Scientist: The target is an FCD domain protein from Eubacteriales: MQLENRNDSAYTIVKKFIIYENCTPGEAISEAKIQMKYPAFSQKAIRDAFLLLENESLILRQFRKGYRIAHISPRRLQDVYEIRQILEPYALEKGMQNIDRSWLLETRKKFVTICTSPVQESRELVELDNEFHMVLIASLNNQYAVKSLASSLDYLTLVRMYMLEQNRKYRPRHQEHTDMIDAILKNDRQKAVQLMSEHLDESYQQVLRRVLSIL

The starting minibinder is: MARVRISFPDGESAVLEASPEAIDRALNREAAERVKRVAREWAASGERTRWVVGPLPGYGLVVVDFERLD

All structures here, and all verdicts on whether a swap strengthens, weakens or preserves binding, are computed rather than measured.

What do the binder swaps E12A and Y59L do in the first round?

Colleague: The binder's loop residue Glu12 grazes target Arg6, while Tyr59, on strand 4, rests against target Leu3 and hydrogen-bonds to its backbone. The pair ranks far worse than the starting design, which stays the baseline. No reliable pose emerges, and neither swap can be blamed alone.

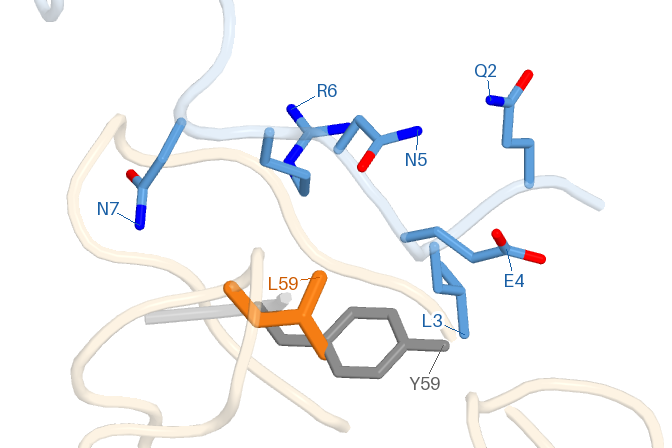
Y59L near target Leu3 and Arg6, with the old side chain gray, the new one orange and target residues blue. The close-ups each come from a single predicted structure, whose polar contacts are dashed; some don't hold up in repeat predictions, and the text doesn't count them.

Scientist: What about R48F with Y59E?

Colleague: Besides Tyr59, this replaces loop residue Arg48, which hydrogen-bonds to the backbone of target Gln97 and touches Asn98. Predicted affinity decreases sharply, and the pose is uncertain. Phenylalanine's side chain cannot make that bond, but its effect is not isolated.

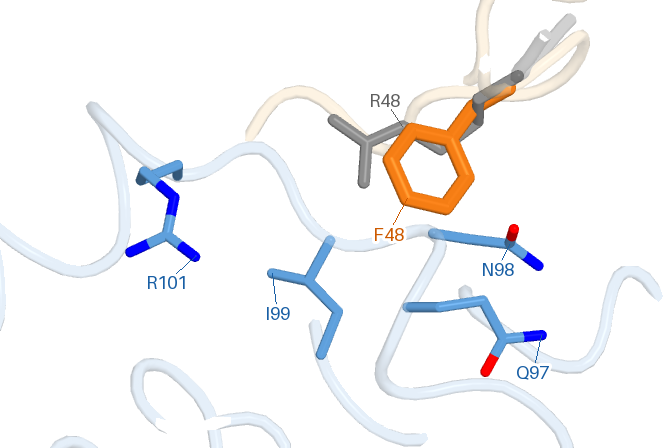
R48F near target Gln97 and Asn98.

Scientist: And R25D with L27H?

Colleague: Arg25, on binder helix 1, brushes target Met1 and Gln2, and the backbone of loop residue Leu27 hydrogen-bonds to that glutamine. The variant scores far below the baseline, with no dependable structure to explain why.

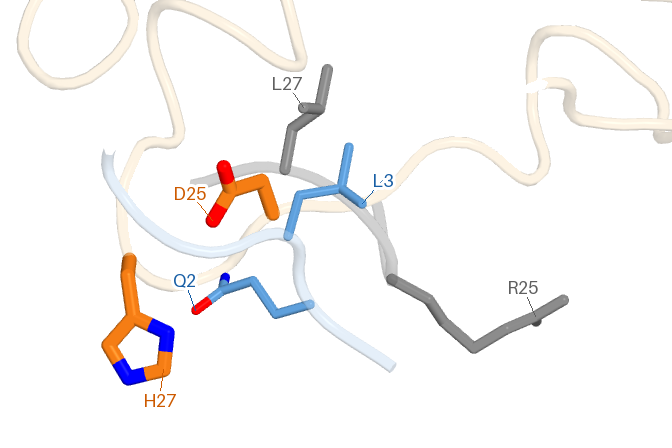
L27H and R25D laid onto the baseline pose, near target Gln2 and Leu3.

Scientist: How does N28F fare alone?

Colleague: Asn28, in a binder loop, lightly touches target Gln2 and Asn5. The variant is predicted to bind much more weakly. Its placement is unclear, but a bulky ring may suit these polar neighbours poorly.

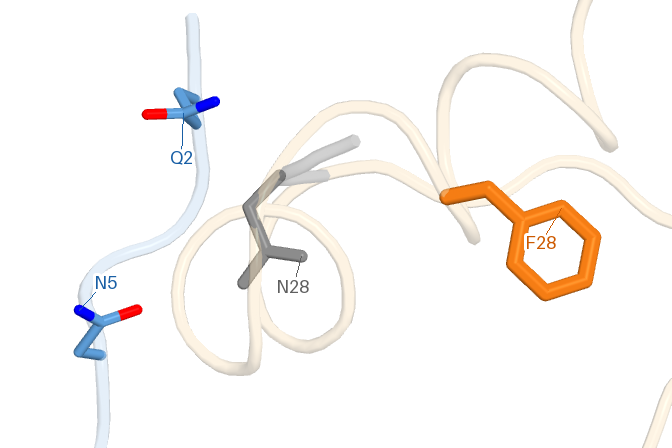
N28F laid onto the baseline pose, near target Gln2 and Asn5.

Scientist: Suppose R25D comes with L27I?

Colleague: Both original residues again meet target Gln2. This pair underperforms badly in silico and has no trustworthy pose. Keeping position 27 hydrophobic is evidently not enough alongside the charge reversal.

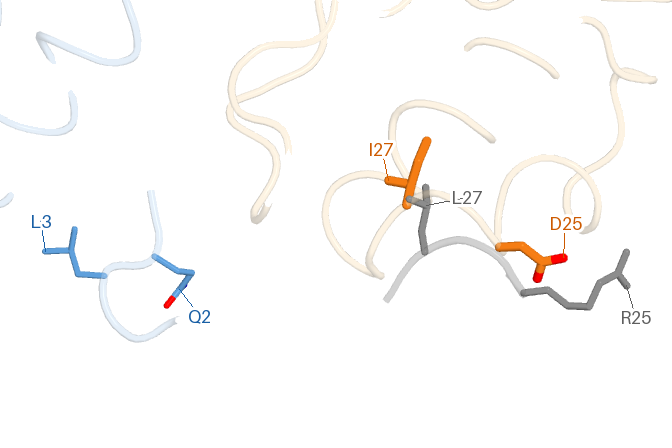
L27I and R25D near target Gln2 and Leu3.

Scientist: What of L27E with R50S?

Colleague: Leu27 has its backbone bond to target Gln2, and Arg50, on binder strand 3, lies against target Asn141. The result ranks far worse. Without a settled pose, contacts offer no explanation.

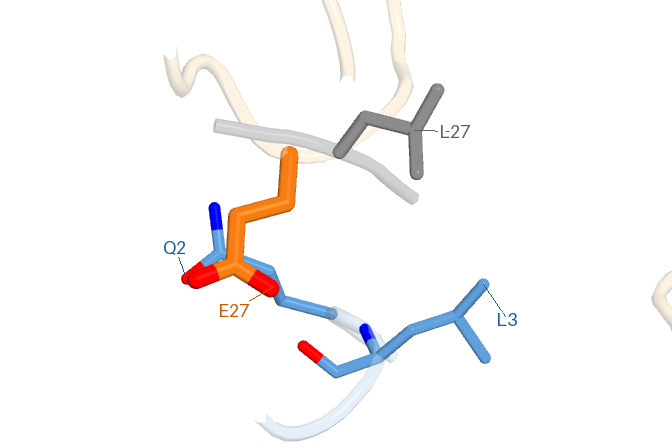
L27E laid onto the baseline pose, near target Gln2 and Leu3.

Scientist: And N28L with L61Q?

Colleague: Asn28 skims target Gln2 and Asn5, while Leu61, on binder strand 4, nestles against the target's helical Met134, Val135 and Ala138. Predicted affinity decreases steeply, leaving no clear pose. A polar amide may suit that hydrophobic patch poorly, though N28L could also be responsible.

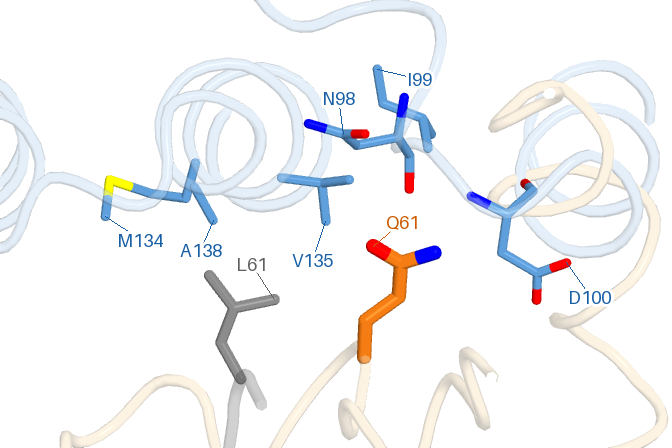
L61Q laid onto the baseline pose, near target Met134, Val135 and Ala138.

Scientist: What does L27N do by itself?

Colleague: It replaces the leucine whose backbone bonds to target Gln2, and scores far below the baseline. The pose is unresolved. Asparagine has the same backbone atoms, so leucine's side chain may help shape the loop, which would fit the other swaps here too.

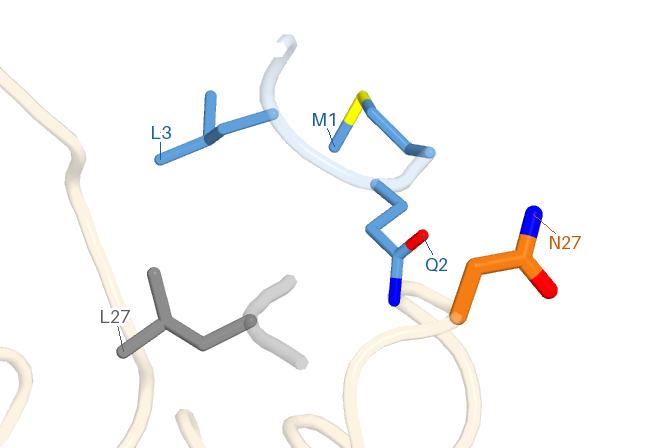
L27N laid onto the baseline pose, near target Met1, Gln2 and Leu3.

Scientist: And Y59Q by itself?

Colleague: This removes the tyrosine that contacts and hydrogen-bonds to target Leu3. Predicted affinity is about unchanged, and the swap is not kept. Gln59 only grazes target Leu3, Glu4 and Arg6. Elsewhere, binder Trp51 gains contact with target Asn98 and Asn141, and binder Glu41 no longer sits near the like-charged target Asp100, while binder Arg48 and Arg50 lose contacts. The tyrosine seems dispensable, perhaps because these changes balance.

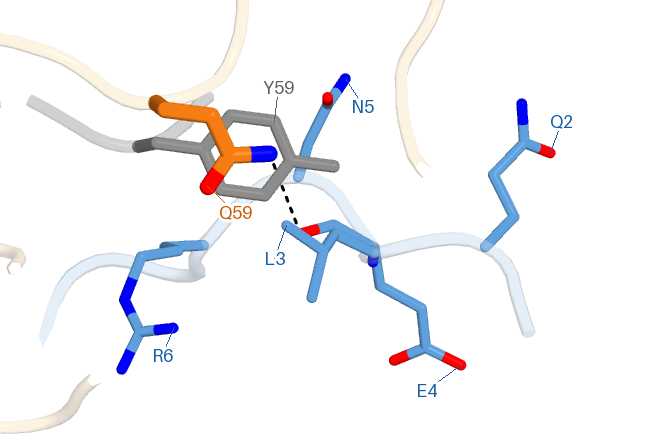
Y59Q near target Leu3, Glu4 and Arg6.

Scientist: How about L27T with Y59I?

Colleague: The originals hydrogen-bond to target Gln2 and Leu3, respectively. The pair is predicted to bind far more weakly and cannot be placed reliably. Losing Leu27 might suffice, given L27N, but isoleucine may contribute.

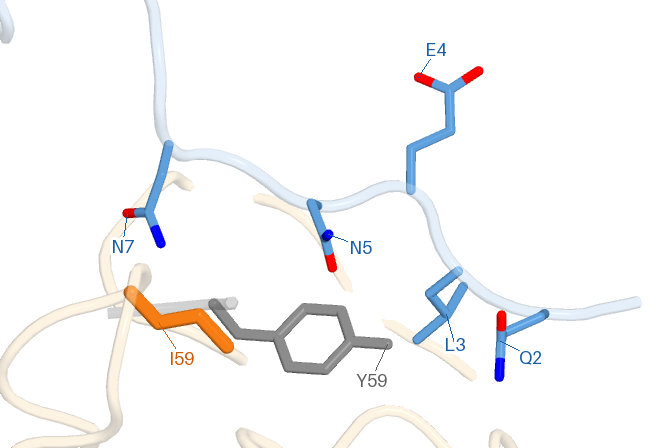
Y59I laid onto the baseline pose, near target Gln2 and Leu3.

Scientist: What happens with F8L and G58L?

Colleague: Both sit in binder loops. Phe8 leans on target Leu3 and Arg6, and Gly58 shares a backbone hydrogen bond with that arginine. The variant ranks far worse, with no convincing pose. The loop may need glycine's flexibility, or position 8 a ring; this round cannot separate them.

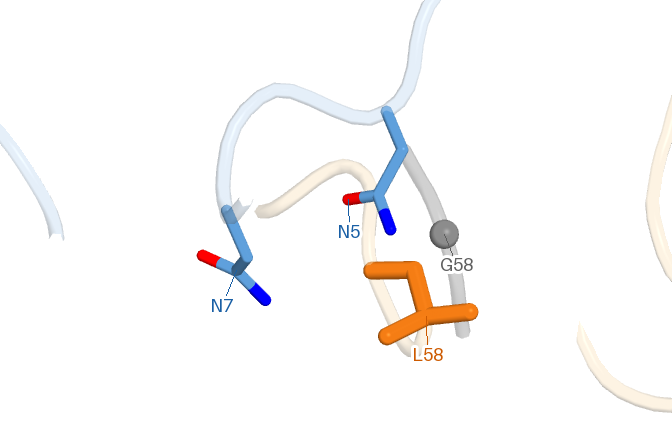
G58L near target Asn5 and Asn7.

Scientist: And A14I with V53R?

Colleague: The binder's loop residue Ala14 contacts target Leu3, and Val53, on strand 3, just reaches target Asp100. The pair scores far below the baseline. Both side chains grow, so crowding is possible, but the pose is too uncertain to tell.

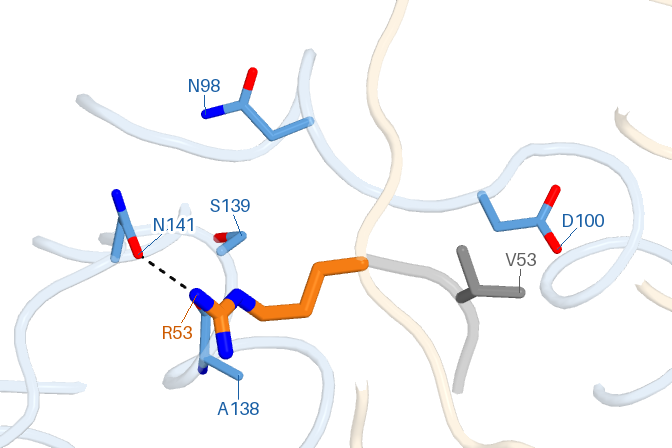
V53R near target Asn98, Asp100 and Ala138.

Scientist: What does E12S do?

Colleague: It replaces the glutamate that skims target Arg6. The variant is predicted to bind more tightly and becomes the baseline. Ser12 hydrogen-bonds to that arginine, suggesting that a short hydroxyl fits better than a longer acid, despite the acid's complementary charge. Binder Asn28 gains a bond to target Asn5, and binder Trp51 settles against target Asn98 and Asn141, while binder Arg48, Arg50 and Val52 give up contacts.

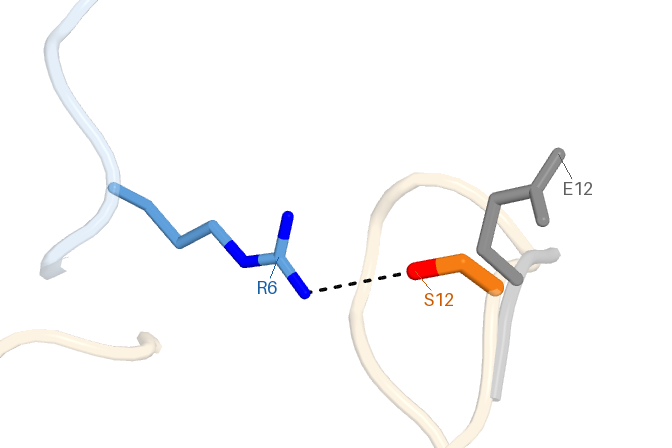
E12S beside target Arg6.

Scientist: With Ser12 carried forward, what about W51F and V63T?

Colleague: Trp51, on binder strand 3, lies across target Asn98, Ser139, Leu140 and Asn141, the last also touched by Val63 on binder strand 4. Predicted affinity decreases greatly, and no firm pose remains. A smaller ring, a more polar neighbour or both may weaken this packing.

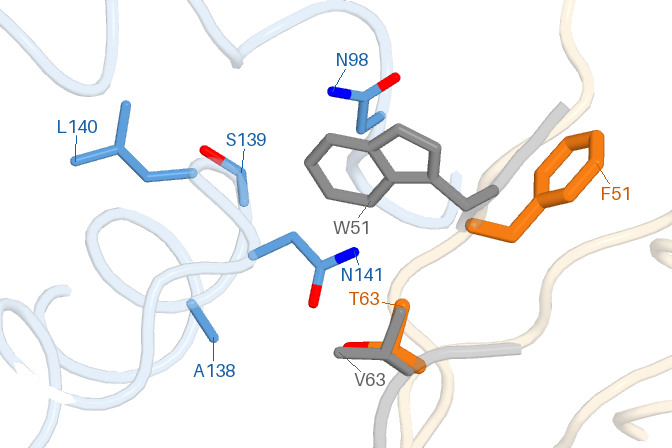
W51F and V63T laid onto the baseline pose, near target Asn98, Ser139 and Asn141.

Scientist: And F8H with V15P?

Colleague: Phe8 rests on target Leu3 and Arg6, whereas the binder's loop residue Val15 has no steady partner. The pair far outperforms the baseline in silico and replaces it. His8 keeps both contacts, Pro15 brushes target Met1, and the pose shifts. Binder Pro9 now meets target Ala138 and Val146, and binder Asp10 reaches target Lys147. Binder Ala14, Ala26 and Leu27 lose their interactions with target Leu3 or Gln2. Proline may stiffen the loop and histidine may suit a partly polar site, but neither earns the credit alone.

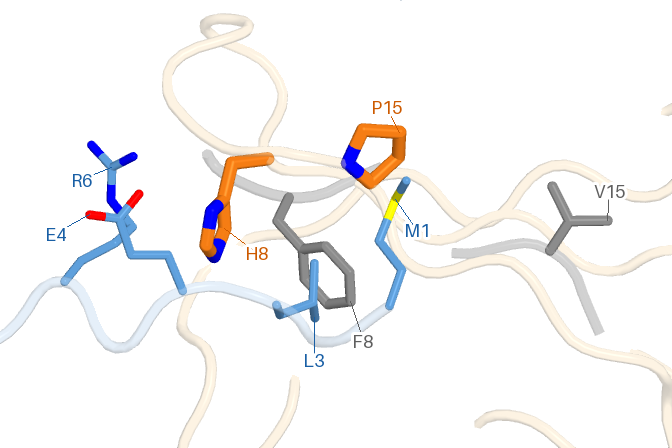
F8H and V15P near target Met1, Leu3 and Arg6.

Scientist: From that baseline, what do S7I and V38L do?

Colleague: Ser7, on binder strand 1, grazes target Leu3, and Val38, on binder helix 2, grazes target Asp100. The variant ranks far worse and is dropped. Ile7 lightly touches target Asn141, and Leu38 still skims target Asp100. Binder Trp51 gains packing against target Ser139, but binder His8, Pro9 and Asp10 lose contact with target Leu3, Ala138 and Lys147, respectively. Disturbing that loop is a plausible cause.

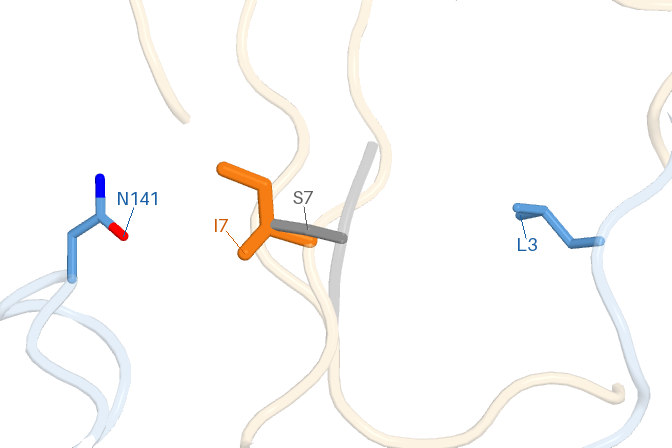
S7I near target Leu3 and Asn141.

Scientist: Which design is best overall?

Colleague: The one carrying E12S, F8H and V15P, which ranks far better than the start and has a confidently modelled interface: MARVRISHPDGSSAPLEASPEAIDRALNREAAERVKRVAREWAASGERTRWVVGPLPGYGLVVVDFERLD

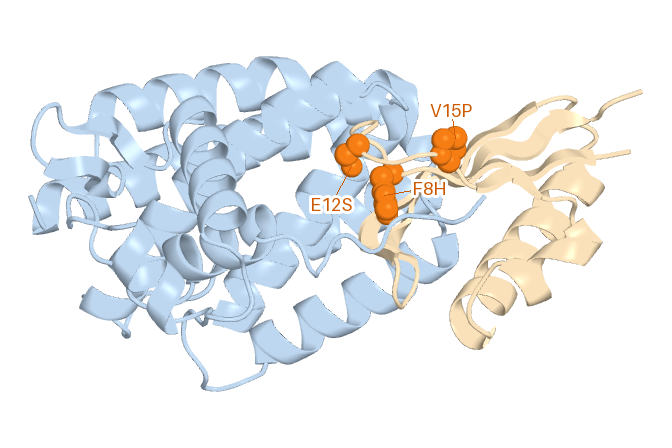
The final complex, target pale blue and binder pale orange, with the F8H, E12S and V15P side chains as orange spheres.

Scientist: So what does this target want from a binder?

Colleague: The predictions favor nonpolar and ring surfaces around target Leu3, supplied by binder Ile6, His8, Leu16 and Tyr59. Target Arg6 takes packing from binder His8, a salt bridge from Asp10 and a hydrogen bond from the small Ser12. In the same binder loop, Pro9 reaches target Ala138 and Val146.

They also favor hydrophobic side chains on the binder's strands: Pro55 against target Trp103, Glu131 and Val135; Leu61 against target Met134, Val135 and Ala138; and Trp51 and Val63 around target Asn141. Binder Val53 pairs its backbone with target Asn98 and Asp100. Positive charges on binder helix 2, Arg34 and Arg37, form salt bridges with target Glu106 and Asp100.

The clearest swaps to avoid, at least in the starting pose, are L27N and N28F. Paired swaps suggest more tentatively avoiding polar residues at binder positions 61 and 63, a smaller ring at 51, and extra bulk at 7, 14, 38, 53 or 58.